Substitutions in a minibinder against PilT

The binder covers a mostly helical surface of the target, the bacterial twitching motility protein PilT. Aromatic and aliphatic side chains make up much of this surface, alongside several charged residues and a stretch of accessible loop backbone.

Target sequence: MKLLIDTCAFLWFVSGDTKLSHRARAAMERKEAELILSAASIWELAIKSSLGRLILPCPLDEYIAEKIKSGFHILPLSWQHAAAVEAMPFHHRDPFDRLLAAQALAEKMPLVSSDAIFRRYKVDMIW

The starting design has 86 residues in three helices: MTRKEKARAFMELFVGDRPEVTLADMYAIKMDLLKIRHVIRKMLEAAKGDDDYADERKELQIDDGFMNDFIEAIEEQIAKKIAREQ

Every structure and every effect on binding described here is computed rather than measured. Each mutant is made from, and compared with, the working design, meaning the best one so far.

Mutant 1. With L33W, predicted affinity falls sharply. Binder L33, on helix 2, rests against target W43. The mutant cannot be placed on the target with confidence, so it is only an inference that the bulky indole lacks room there.

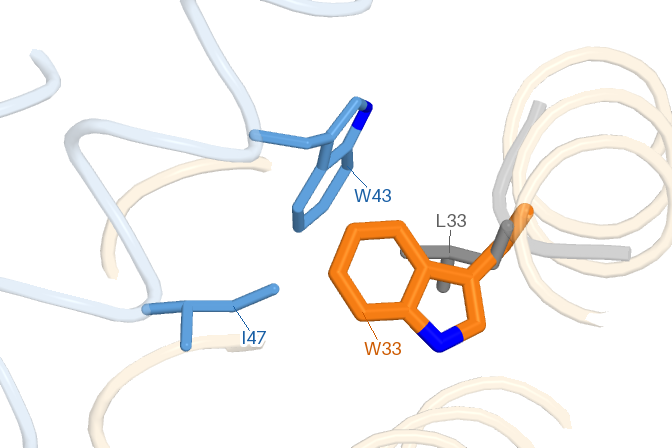
L33W laid onto the earlier design's pose near target W43 and I47, with the old side chain gray, the new one orange and target residues blue. The close-ups each come from a single predicted structure, whose polar contacts are dashed; the discussion ignores those that don't recur across predictions.

Mutant 2. F14K, I29L, H38M and M43F together weaken the modelled interaction. Beforehand, binder F14 touches target D61, I29 meets target W43, H38 meets target W79 and A82, and M43 lies among target F90, R93, D94, P95 and R98. No reliable complex emerges, and the loss cannot be assigned to one substitution.

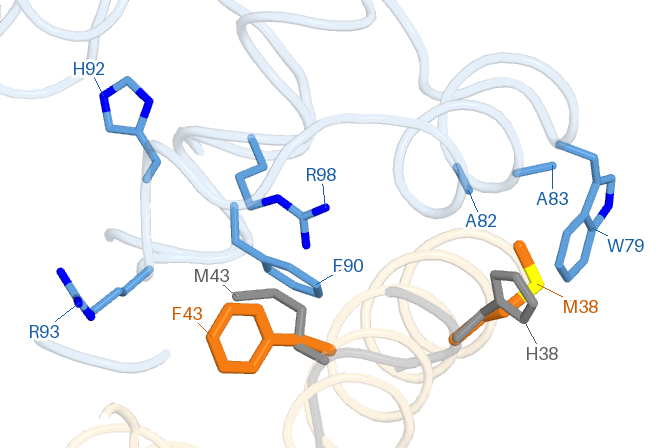
M43F and H38M with target W79, A82, F90, R93 and R98.

Mutant 3. The pair D32F and I36M is expected to hurt. On helix 2, D32 lies against target L77, and I36 fits among target W43, L77 and F96. A larger ring or a more flexible chain might disturb this fit, but the new contacts are uncertain.

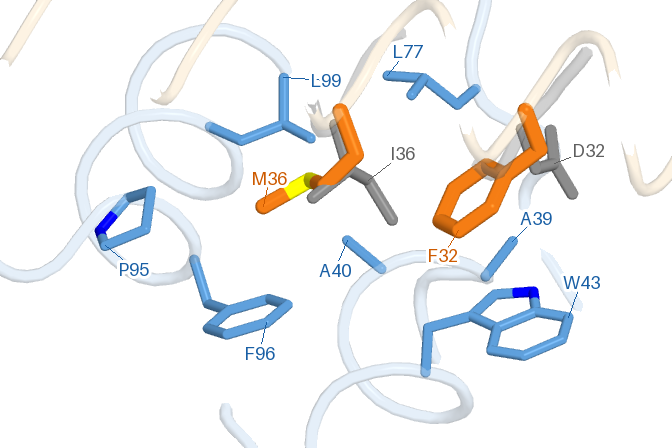
D32F and I36M with target A39, W43, L77 and F96.

Mutant 4. V39L lowers predicted affinity. This helix 2 valine sits between target A82, V85 and P95. Leucine is also hydrophobic, so its extra length or different branching is the likely problem, though there is no dependable model of its placement.

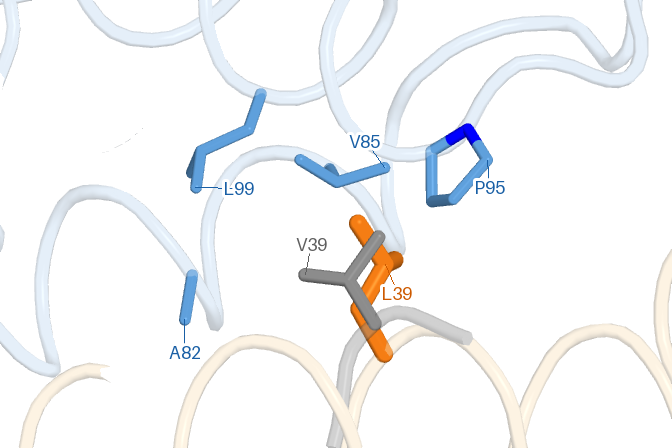
V39L among target A82, V85, P95 and L99.

Mutant 5. L13I leaves predicted affinity about the same. The helix 1 leucine only grazes target P59 and D61, and isoleucine makes no lasting contact, as suits a peripheral position. The starting sequence remains the working design.

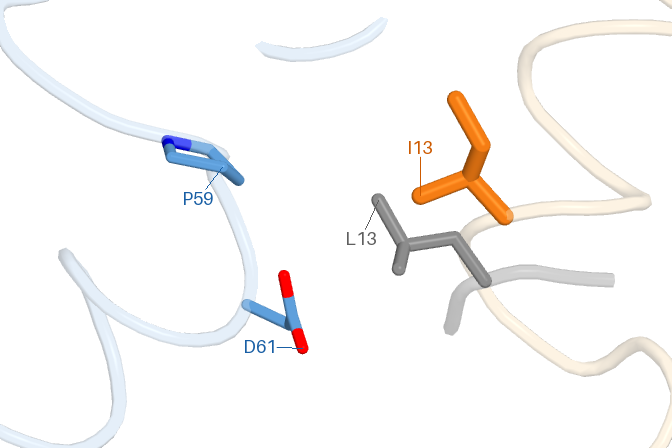
L13I near target P59 and D61.

Mutant 6. With M11V, L13G, A47I and D63E, predicted affinity is much higher. Binder V11 keeps the contact with target W43, G13 stays marginal, and the new isoleucine reaches target F90. On helix 3, D63 only brushes target P95, whereas the longer E63 lies against target I47, P95 and F96, despite the like charge of target D94 nearby. Binder D32 also gains a hydrogen bond to the backbone of target L77. Fuller coverage of nonpolar surface may explain the gain, but no substitution is tested alone. All four enter the working design.

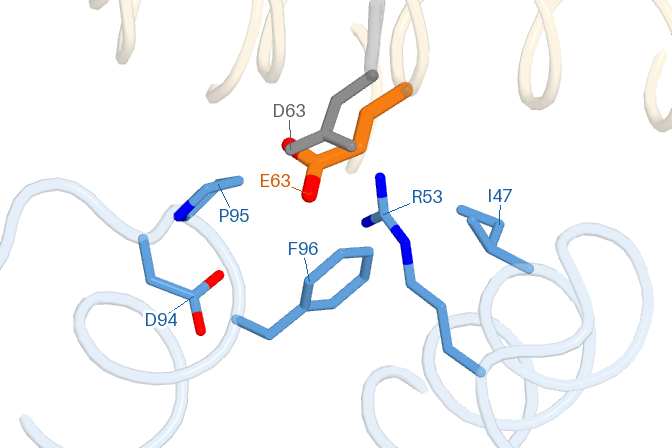
D63E with target I47, D94, P95 and F96.

Mutant 7. F66W makes little difference to the modelled interaction. On helix 3, F66 touches target I47, S50 and L51, while tryptophan keeps only the first two. The bigger ring finds no additional partner and is not kept.

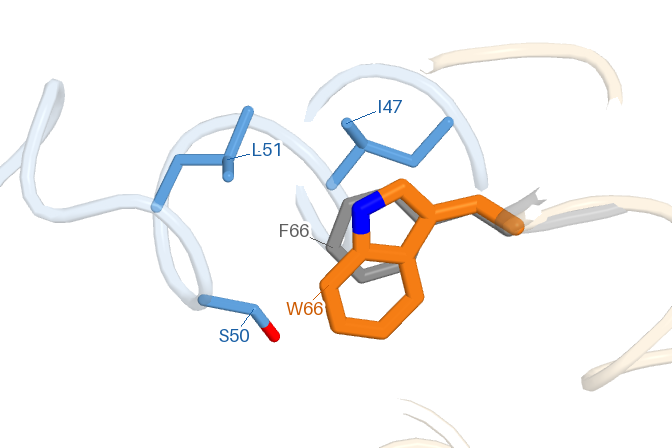
F66W beside target I47, S50 and L51.

Mutant 8. After E56A, predicted affinity holds steady. This helix 3 position loses its salt bridge to target R93 but still touches that residue. A new hydrogen bond from the backbone of binder D52 to the same arginine may compensate. E56 stays.

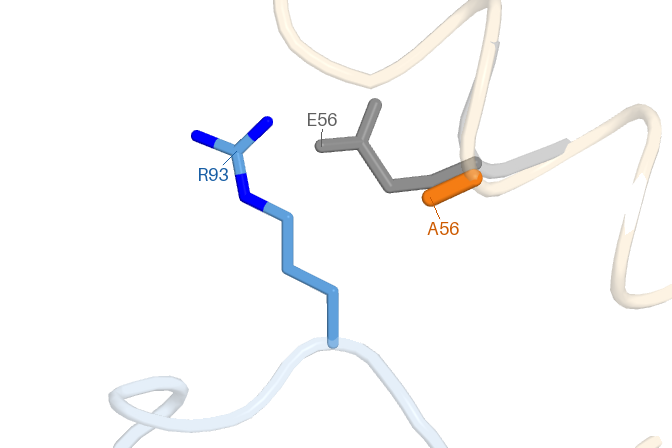
E56A beside target R93.

Mutant 9. K35V strengthens the modelled interaction. The helix 2 lysine hydrogen-bonds to the backbone of target L77 and touches target L77, S78, W79 and A82. Valine gives up the bond and the A82 contact, but binder D32 now reaches target A39, and binder I36 trades target A40 for L99. A compact, uncharged side chain may let the helix settle better. V35 is carried forward.

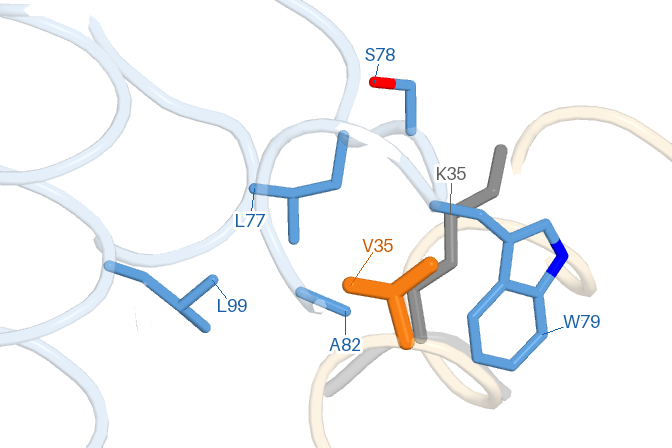
K35V with target L77, S78, W79 and A82.

Mutant 10. Combining D32I with V35Q makes predicted affinity much lower. Binder Q35 keeps valine's neighbours and I32 still touches target A39, but the hydrogen bond to the backbone of target L77 disappears, as does the contact of binder I36 with target L99. The missing bond is a plausible cause, although placing a polar amide beside target L77 and W79 may also matter.

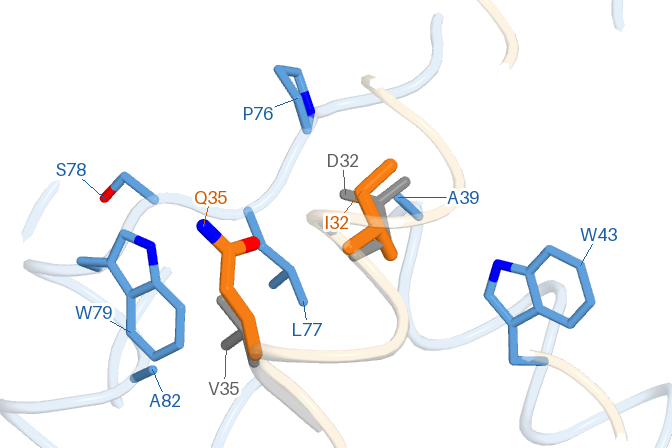
V35Q and D32I with target A39, L77, S78 and W79.

Mutant 11. The modelled interaction gets weaker with I36L, M43Y, E63Y and F66W. Binder L36 loses target L77 and L99. Y43 adds hydrogen bonds to the backbone of target H92 and R93 but loses target D94 and P95. Y63 keeps glutamate's partners, W66 again misses target L51, and binder V39 parts from target V85 and P95. Since F66W alone changed little, looser packing along helix 2 is a reasonable suspect.

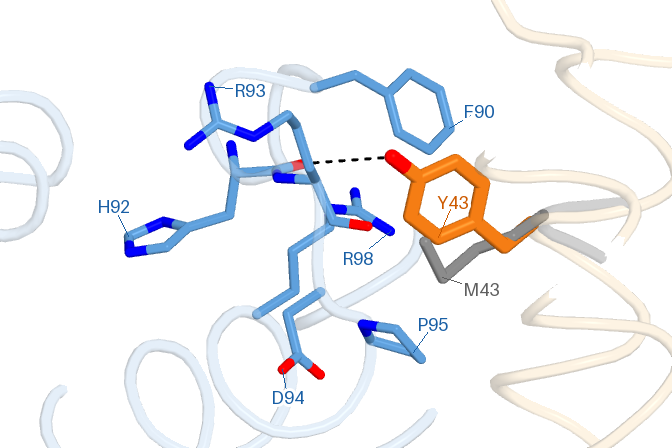
M43Y with target F90, H92, R93 and R98.

Mutant 12. Given F10I and A28Q, predicted affinity rises. On helix 1, the smaller I10 keeps target A46 and gives up target L60. On helix 2, where alanine has no stable partner, Q28 touches target P76 and hydrogen-bonds to the backbone of target L77. Either substitution could be responsible, and both join the working design.

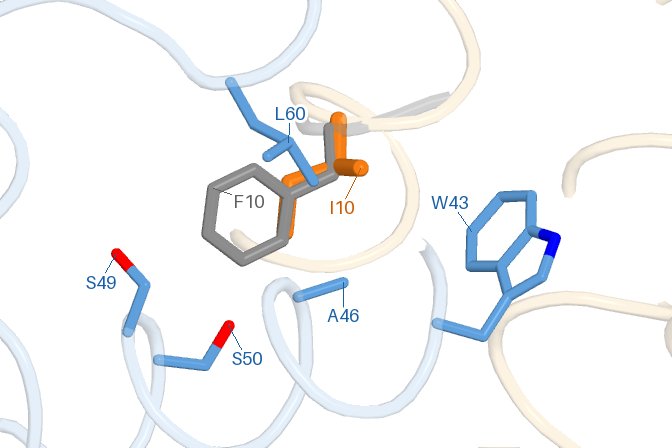
F10I near target W43, A46 and L60.

Mutant 13. Q28A with K42Q leaves predicted affinity essentially unchanged. Binder position 28 loses both its contacts, and position 42 exchanges a salt bridge with target E86 for a hydrogen bond. Q28 thus looks dispensable, hinting that F10I mattered in the previous mutant, though K42Q and a new contact between binder I10 and target W43 cloud the comparison. Neither substitution is kept.

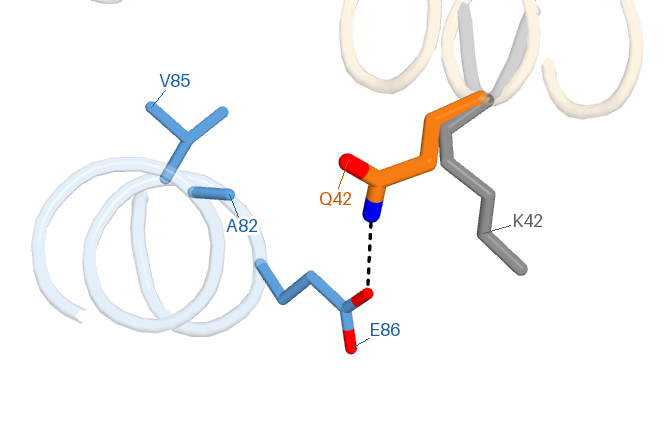
K42Q near target A82, V85 and E86.

Mutant 14. The set I10Q, D32I, L33W and M43N is expected to hurt badly. The original residues touch target A46, L77, W43 and F90, respectively, among others, and the mutant has no trustworthy bound structure. L33W was very damaging alone and may suffice here, but the others could contribute.

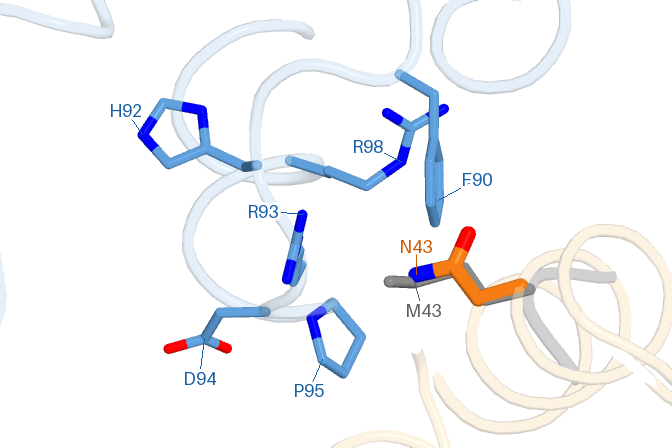
M43N laid onto the earlier design's pose near target F90, R93, P95 and R98.

Mutant 15. K42R has no clear effect on predicted affinity. Arginine preserves both the packing and the salt bridge of this helix 2 lysine with target E86, so one long cation seems as good as the other. K42 stays.

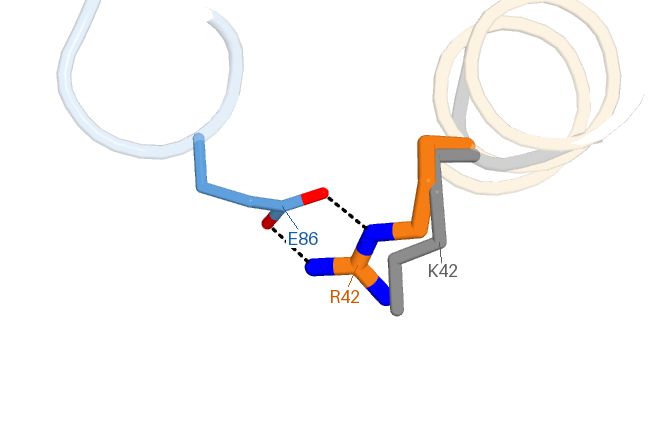
K42R beside target E86.

Mutant 16. With M43D, the modelled interaction is about as strong as before. Aspartate gives up most of methionine's packing, still touches target F90, and forms a salt bridge with target R98. Meanwhile, binder E56 loses its bridge to target R93, and helix 2 gains contacts with target W79. These changes may cancel, and M43 is retained.

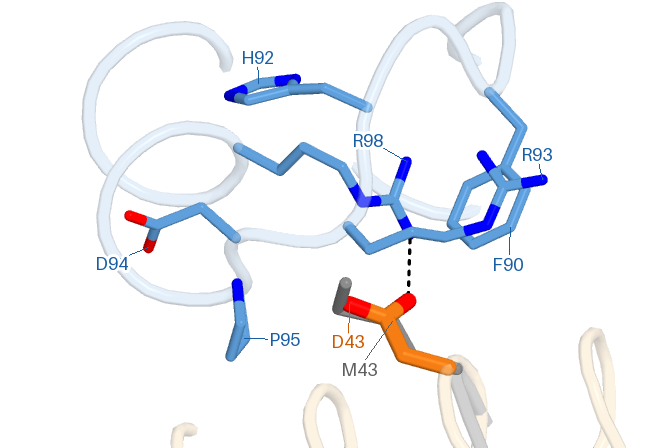
M43D with target F90, R93, D94 and R98.

Mutant 17. E63Y is expected neither to help nor to hurt. Tyrosine keeps glutamate's contacts with target I47 and F96 and adds target P95. The contacts do not explain why the extra packing brings no benefit, and E63 remains.

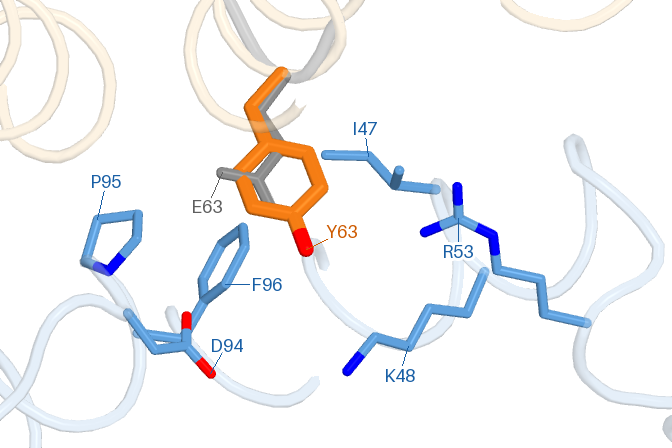
E63Y with target I47, P95 and F96.

The best design overall is mutant 12, with far higher predicted affinity than the start. It carries F10I, M11V, L13G, A28Q, K35V, A47I and D63E.

Final sequence: MTRKEKARAIVEGFVGDRPEVTLADMYQIKMDLLVIRHVIRKMLEAIKGDDDYADERKELQIEDGFMNDFIEAIEEQIAKKIAREQ

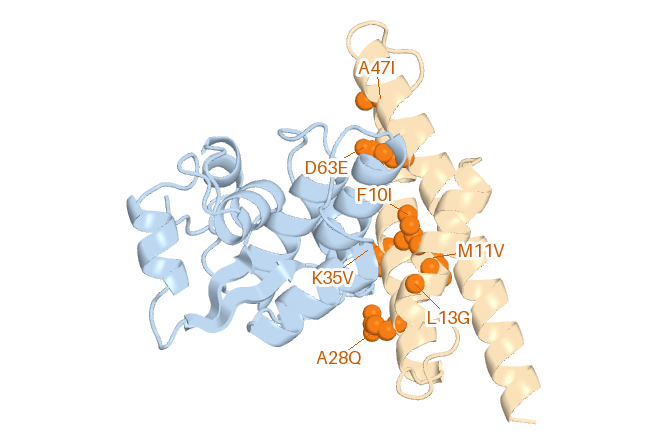
The final complex, with the target pale blue, the binder pale orange and side chains that differ from the start as orange spheres.

The predictions favor a binder whose helix 2 fits closely against target W43, L77, V85, P95, F96 and L99. That means modest aliphatic side chains: leucine at binder position 33, valine at 35 and 39, and probably isoleucine at 36. Aspartate at 32, where the binder hydrogen-bonds to the target backbone, also appears preferred, although it is only ever replaced alongside other substitutions. Around this core, the favored combinations include isoleucine at binder position 10, isoleucine at 47 to reach target F90, and a side chain at 63 long enough to meet target I47 and F96.

The salt-bridging binder positions 42 and 56 are more forgiving, while 43 accepts methionine or aspartate and 66 accepts phenylalanine or tryptophan. The predictions argue most clearly against tryptophan at 33 and leucine at 39, prefer valine to lysine at 35, and more tentatively disfavor hydrophobic replacements at 32.